# Side-chain swaps in a minibinder against bacterial single-stranded DNA-binding protein

This site on bacterial single-stranded DNA-binding protein posed a mixed chemical problem. Its strands displayed hydrophobic side chains among charged and polar ones, while its C-terminal tail placed aspartates beside a nonpolar tip. The binder offered two helices to this uneven surface. All structures and binding effects described here were computed, and none was checked by experiment.

Target sequence: MSFNKIILVGNLGKDPELRYTPQQLAVCSFTMATNDRRKDKAGEWQNIATWFKVTLWGRQAETASKYLSKGRPVYIEGRLGVEEWTDRDNNTRYTLAVNATDMQFIGSREDAGAGSYASDSDDMEAGFTGAPQPKAAAASAPPVAPAAADDDIPF

Starting binder, the initial running best: GKAEAWLERKMKERYELKQENLQAMKDYYIAEGDKNWERKLREQRAFYAADMKEYRKRLMELIRRAEAQ

Predicted structure:
């Protein structure tokens, strides 16, 4: 049996669209881009975007719809497929489709859900130790699902 | 012990999530009139089986690191 798994880190191209099945199960879709840099024939660096259609299901679909928006960074794991379709001019087109199994927010929980202002770097505590060092929290913070923190390791 | 109970709970939670996702996929594909829904579901189940094995490995590594501290 063949198998693939794709891992993506990129940015949403549009706000998530949430729908419900007749049995009231959530389905959420959005586009996302991953970027690569490549020199063209003139020697100039160009940004090459690869676009994916991402679909999330169930509770993850509701979470994505609630916390993600256009332009936001996201981590996606899933199964990659290629969807073929015919456009109105009768041309064959292809969509890179990801049936997501995992999603993680990139950044703080505040960035994922509320548009928080914690990015002022907590000037009351850190800025007075002087260094314009960025806090490592954003760089070292793993993506966090809203419900995970208090039962990681019981011993 | 506590490590085994924690692991079993995490595995169960992920399994239940994936079963909910499979049901949503089935309902969606059938509602859209997708004639390949059975094949798509079968393939997704196989994908989740592999995913569950990898997830277990990740959790076991976390336990091992916590016990080494």
């Amino acid at each position: 049996m063949s198998f693939n798994k794709i891992i993506l880190v990129g940015n949403l191209g549009k706000d998530p669209e949430l729908r419900y099945t007749p049995q009231q199960l959530a389905v959420c879709s959005f586009t996302m881009a991953t970027n690569d840099r490549r020199k063209d024939k003139a020697g100039e660096w160009q940004n090459i975007a690869t676009w994916f259609k991402v679909t999330l299901w169930g509770r993850q679909a509701e979470t994505a719809s609630k916390y993600l928006s256009k332009g936001r960074p996201v981590y996606i794991e899933g199964r990659l497929g290629v969807e073929e379709w015919t456009d109105r001019d009768n041309n064959t087109r292809y969509t890179l489709a990801v049936n997501a199994t995992d999603m993680q927010f990139i950044g703080s929980r505040e960035d994922a859900g509320a548009g928080s202002y914690a990015s002022d770097s907590d000037d009351m505590e850190a800025g007075f130790t002087g260094a314009p060092q960025p806090k490592a929290a954003a760089a070292s913070a793993p993506p966090v699902a809203p419900a995970a923190a208090d039962d990681d390791i019981p011993f | 012990g506590k490590a085994e109970a924690w692991l079993e709970r995490k595995m169960k939670e992920r399994y239940e999530l994936k079963q909910e996702n499979l049901q949503a996929m089935k309902d969606y594909y059938i509602a859209e009139g997708d004639k390949n829904w059975e094949r798509k579901l079968r393939e997704q189940r196989a994908f989740y089986a592999a995913d569950m094995k990898e997830y277990r490995k990740r959790l076991m590594e976390l336990i091992r690191r916590a016990e080494a501290q």

1. The first mutant combined R14P, L17V and I63T. Binder Arg14 had formed a salt bridge with target Asp102, while Leu17 and Ile63 lay against target Gln60 and Phe155, respectively. With these swaps in place, the binder was predicted to underperform the running best. It could not be placed reliably, perhaps because proline disrupted the first helix.

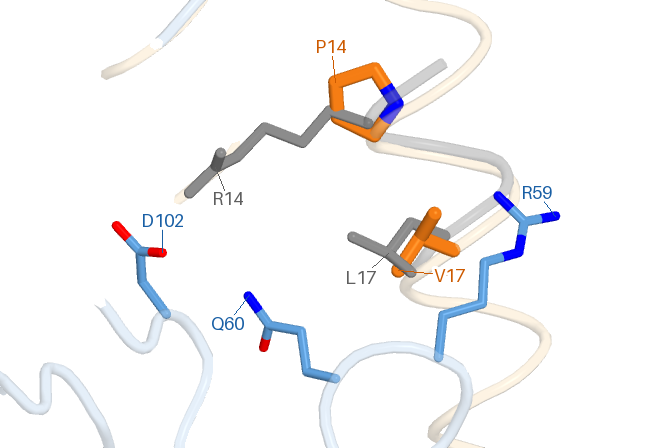
L17V and R14P are shown with target Arg59, Gln60 and Asp102 (old side chains gray, new ones orange, target residues blue). In every panel, a dashed line is a polar contact in that particular model; some don't hold up in repeat predictions, and the text doesn't count them.

2. Y28V, I63W and A66Y altered binder Tyr28, which had rested on target Val27 and Trp57, and two residues touching target Phe155. Placed in the running best, they shifted predicted binding very unfavorably. No dependable arrangement emerged; lost aromatic packing or crowding around Phe155 may have been responsible.

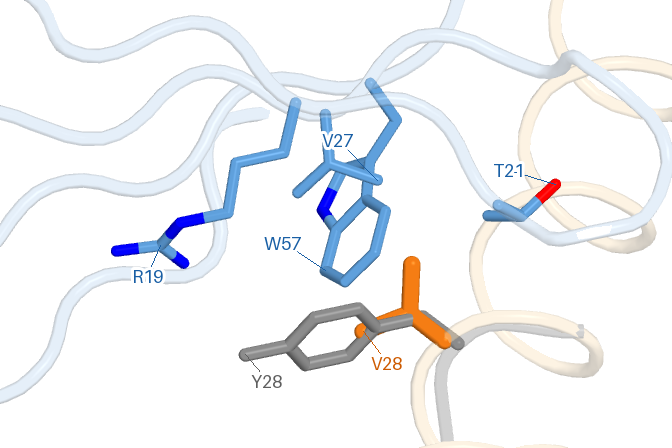
Y28V is overlaid on the earlier pose with target Arg19, Thr21, Val27 and Trp57.

3. The next mutant carried L17M, D27E and K57A. Binder Leu17 had touched target Gln60, Asp27 had met target Thr21 and Gln23, and Lys57 had no regular partner. If tested, it was expected to come out ahead, and it became the running best. Met17 retained its packing and Ala57 stayed unengaged, while Glu27 added hydrogen bonds to both its neighbors, plausibly through longer reach. Binder Glu54 also gained a salt bridge with target Lys5, although Ala31 and Glu67 lost contacts.

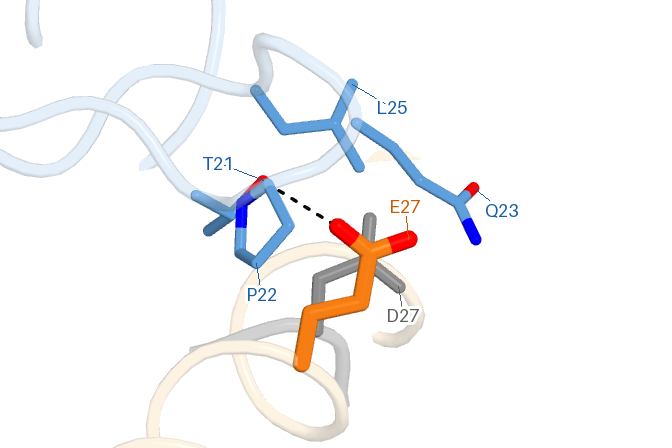
D27E is shown with target Thr21, Pro22, Gln23 and Leu25.

4. E20H and E27I replaced binder Glu20, paired with target Arg59, and Glu27, hydrogen-bonded to target Thr21 and Gln23. For this mutant, predicted binding deteriorated sharply. Its position was uncertain, but isoleucine's side chain cannot form hydrogen bonds and histidine lacks the negative charge, so either swap could have contributed.

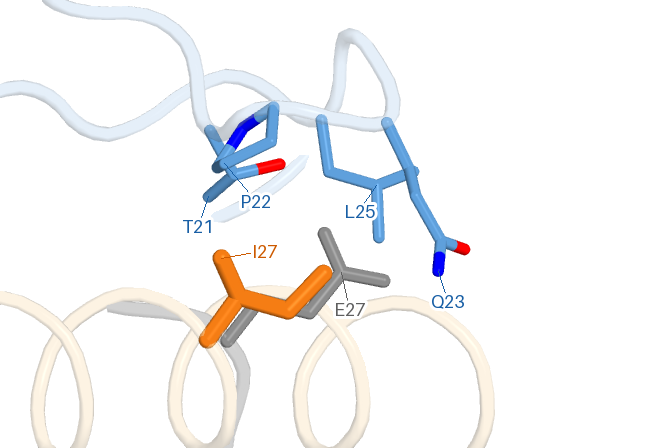
E27I is overlaid on the earlier pose with target Thr21, Pro22, Gln23 and Leu25.

5. K10Q and R58Y changed binder Lys10, then paired with target Asp152, and Arg58, which grazed target Ala126. The computed effect on affinity was strongly detrimental. Neither replacement held a lasting contact. Removing positive charge may have weakened attraction to the acidic tail.

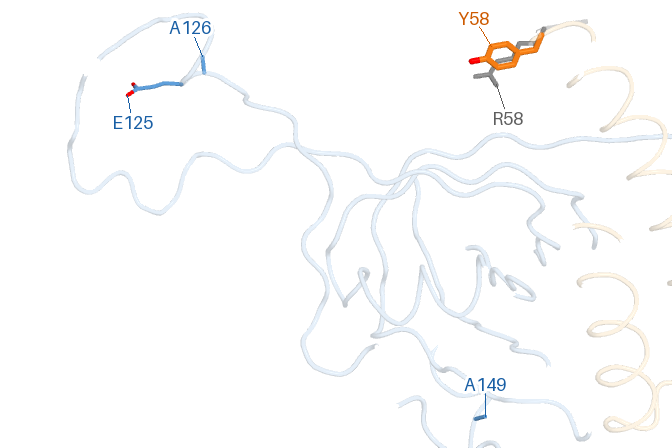
R58Y is shown with target Glu125, Ala126 and Ala149.

6. R14L came with A66S. Binder Arg14 had bridged to target Asp102 while lying near the like-charged Lys5, and binder Ala66 had touched target Phe155. With both in place, the binder was predicted to underperform the running best greatly. No reliable complex resulted, suggesting that any relief of repulsion was outweighed by losing the salt bridge or nonpolar packing.

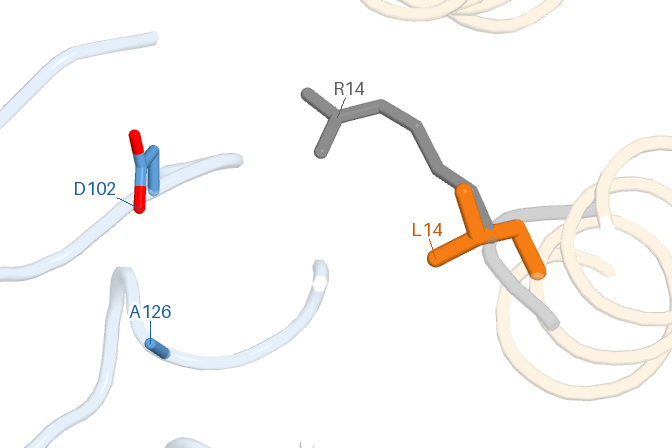
R14L is shown with target Asp102 and Ala126.

7. Q44M and L62K replaced binder Gln44, hydrogen-bonded to target Asn99, and Leu62, which lay against target Ile153. Placed in the running best, they shifted predicted binding favorably and were kept. Met44 fitted against target Arg79 and Asn99, Lys62 formed a salt bridge with target Asp150, and binder Trp6, Lys18 and Tyr29 gained hydrogen bonds. Better packing and charge pairing were both plausible causes.

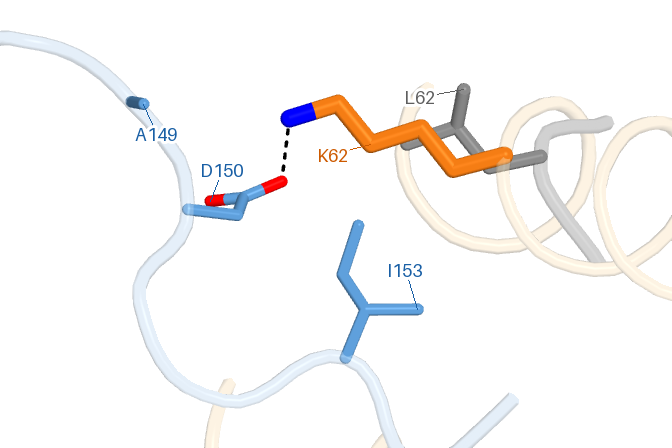
L62K is shown with target Ala149, Asp150 and Ile153.

8. A31E and E67L changed binder Ala31, which lacked a steady partner, and Glu67, which brushed target Phe155. If tested, the mutant was expected to come out about level with the running best, and it was not adopted. Glu31 reached target Pro22 and Leu67 settled against Phe155, but lost bonds to target Asp152 may have offset these gains.

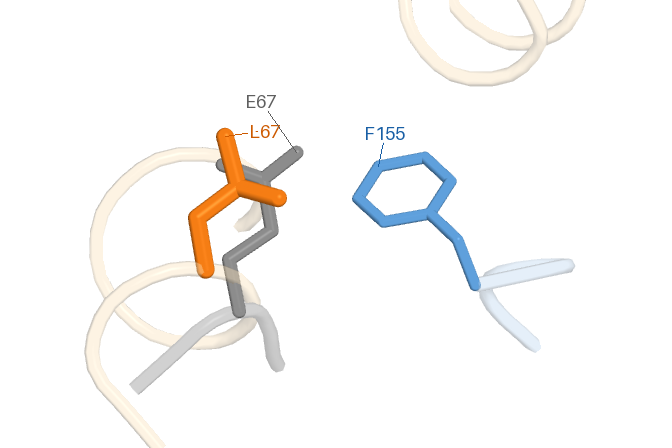
E67L is shown with target Phe155.

9. A3Y and M25F enlarged binder residues that had touched target Phe155 and Trp57, respectively. For this mutant, modeled binding deteriorated. Phe25 contacted target Trp57 and Asn99, but the binder moved, with Tyr3 meeting target Met124 and tail contacts falling away. Tyrosine may have been too bulky beside Phe155.

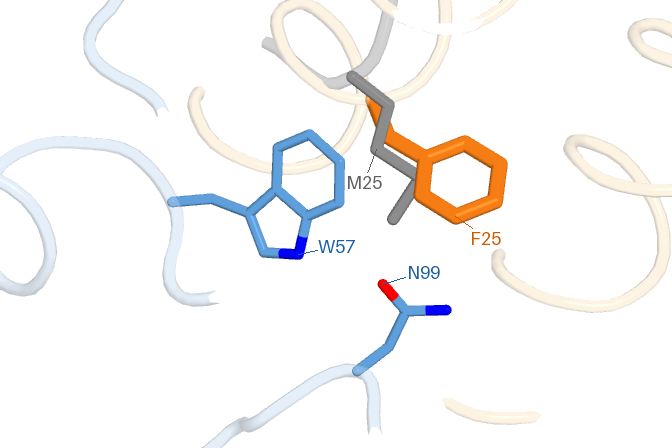
M25F is shown with target Trp57 and Asn99.

10. W6Y was paired with R58Y. Binder Trp6 had hydrogen-bonded to target Asp152 and lain along Asp152, Ile153 and Pro154; binder Arg58 had bridged to target Glu77 near Lys5. The predicted effect on affinity was detrimental. In a shifted complex, Tyr6 found no stable partner and Tyr58 engaged target Tyr117. The smaller ring at position 6 probably could not replace the indole's hold on the tail.

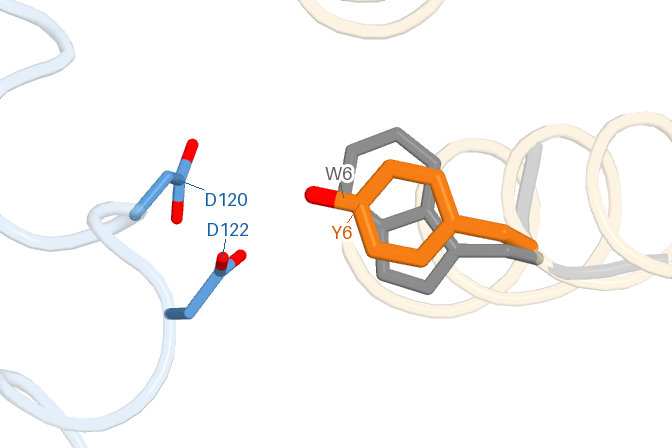
W6Y is shown with target Asp120 and Asp122, with the old binder overlaid on the new pose.

11. A3G, R9K and M44G altered binder Ala3, against target Phe155; Arg9, paired with target Asp152; and Met44, against target Arg79 and Asn99. With these in place, the binder was predicted to underperform the running best. Gly3 only grazed Phe155, and the other two disengaged. The glycines likely cost both packing and helix stability.

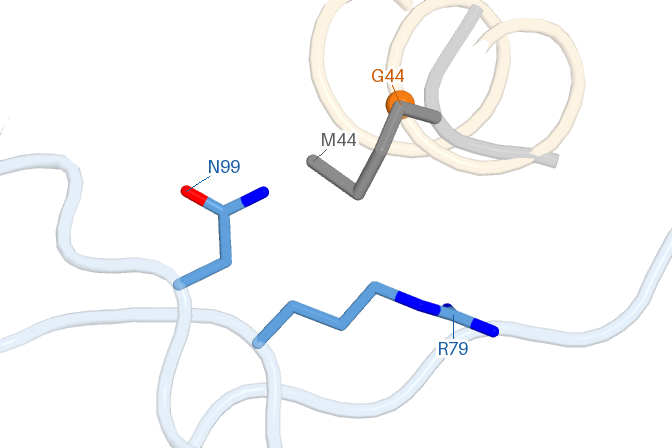
M44G is shown with target Arg79 and Asn99.

12. A3Y, R9V and A24L changed binder residues contacting target Phe155, Asp152 and Leu25, respectively. Placed in the running best, they shifted computed binding unfavorably. Leu24 additionally reached target Val27 and Trp57, but the binder moved and neither Tyr3 nor Val9 held the target. Losses at the tail apparently outweighed the added packing.

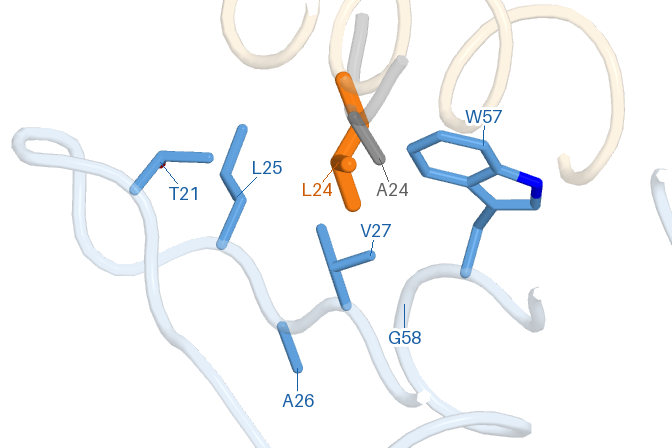
A24L is shown with target Thr21, Leu25, Val27 and Trp57.

13. K10M, Y28E and F47D came together. Binder Lys10 had paired with target Asp152, and Tyr28 had hydrogen-bonded to target Arg19 while covering Val27 and Trp57. Binder Phe47 had nestled among target Phe3, Lys5, Gly78, Arg79 and Thr101. If tested, the mutant was expected to come out far behind the running best. Its placement was unresolved; carboxylates were probably poor substitutes for closely packed rings.

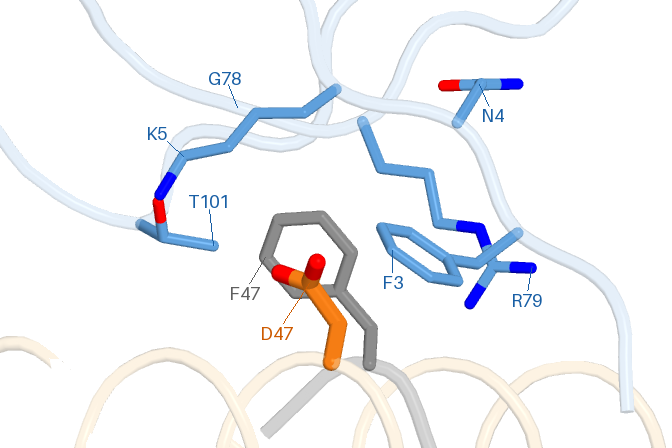
F47D is shown with target Phe3, Lys5, Gly78, Arg79 and Thr101.

14. K2A, K18L and R58K replaced binder Lys2, against target Pro154; Lys18, hydrogen-bonded to target Thr101; and Arg58, paired with target Glu77. For this mutant, predicted binding improved, making it the running best. Ala2 met target Phe155, and binder Ala24 and Tyr48 regained packing on target Trp57 and Thr101. However, Leu18 scarcely reached Thr101, and Lys58 lost the salt bridge while remaining near target Lys5, so the contacts did not clearly explain the gain.

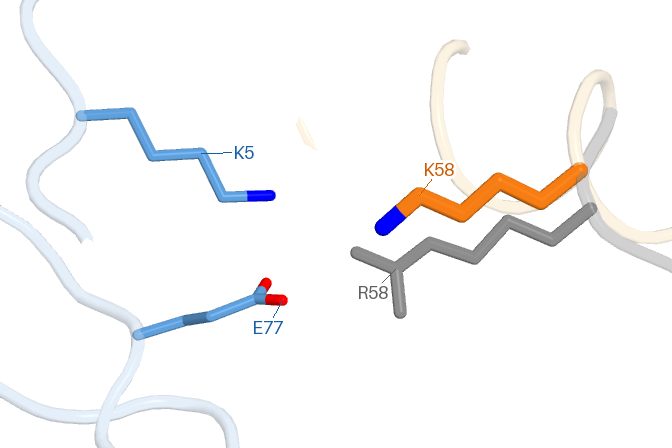
R58K is shown with target Lys5 and Glu77.

15. R14F, L18Y and A66G changed binder Arg14, paired with target Asp102; Leu18, grazing target Thr101; and Ala66, against target Ile153 and Phe155. The expected effect on affinity was severely detrimental. The binder shifted, Tyr18 remained marginal, and Phe14 and Gly66 held no partners. Losing the salt bridge and tail packing together was a likely cause.

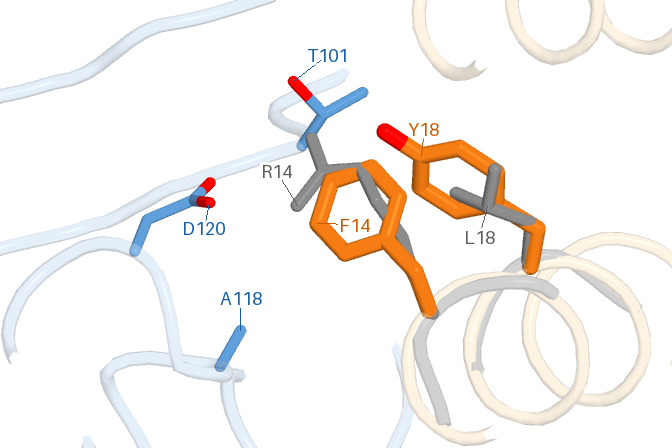
R14F and L18Y are shown with target Thr101, Ala118 and Asp120, with the old binder overlaid on the new pose.

16. E32W, F47Q and A66M replaced binder Glu32, brushing target Arg19; Phe47, seated among target Phe3, Lys5, Gly78 and Arg79; and Ala66, against target Ile153 and Phe155. With these in place, the binder was predicted to underperform the running best by a wide margin. In a shifted complex, Trp32 lay on Arg19, Gln47 kept partial packing and hydrogen-bonded to the backbone of target Asn4, and Met66 lost the tail. The new contacts seemingly could not repay the lost nonpolar packing.

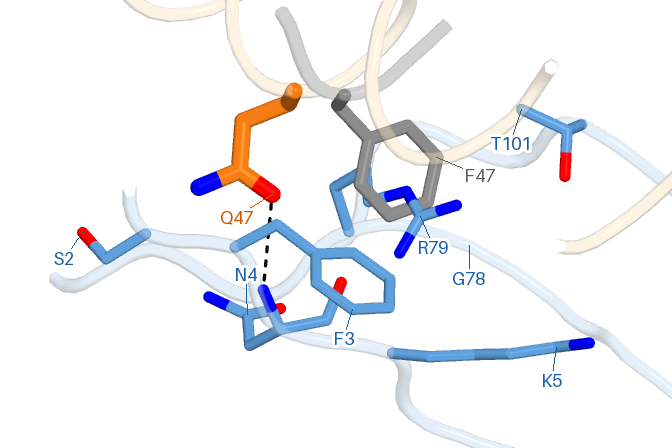
F47Q is shown with target Phe3, Asn4, Lys5, Gly78 and Arg79.

The best design overall was mutant 14, which carried K2A, L17M, K18L, D27E, Q44M, K57A, R58K and L62K. It was predicted to bind far better than the start, through a confidently modeled interface.

Final sequence: GAAEAWLERKMKERYEMLQENLQAMKEYYIAEGDKNWERKLREMRAFYAADMKEYRAKLMEKIRRAEAQ

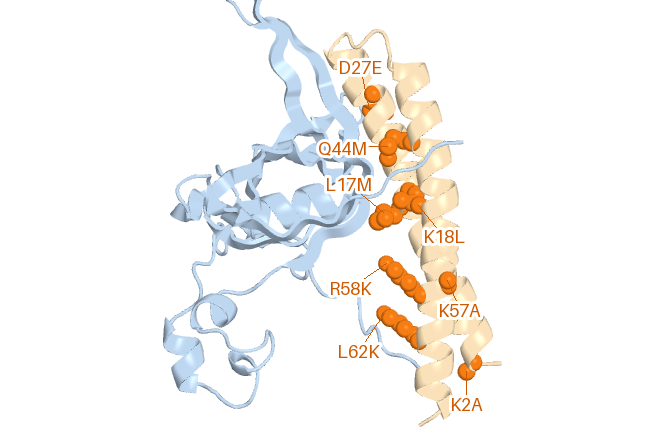
The final complex is shown with the target pale blue, the binder pale orange and side chains differing from the start as orange spheres.

Because every mutant combined swaps, preferences at single positions remained inferences. On the target's folded body, the predictions favored aromatic binder residues: Tyr28 against target Val27 and Trp57, and Phe47 among target Phe3, Lys5, Gly78 and Arg79. Around these they favored a flexible, nonpolar Met44 against target Arg79 and Asn99, a long hydrogen-bond acceptor in Glu27 for target Thr21 and Gln23, and a positive Arg14 opposite target Asp102.

At the tail, the predictions favored the broad ring of binder Trp6, small alanines at positions 2, 3 and 66, and nonpolar Ile63 around target Phe155, with basic residues such as Arg9 near the aspartates. They disfavored mutants that removed the aromatic anchors or Arg14, put proline or glycine into the helices, or enlarged binder positions 3 and 66. New contacts brought no predicted benefit in any mutant whose binder also shifted position and gave up contacts with the tail.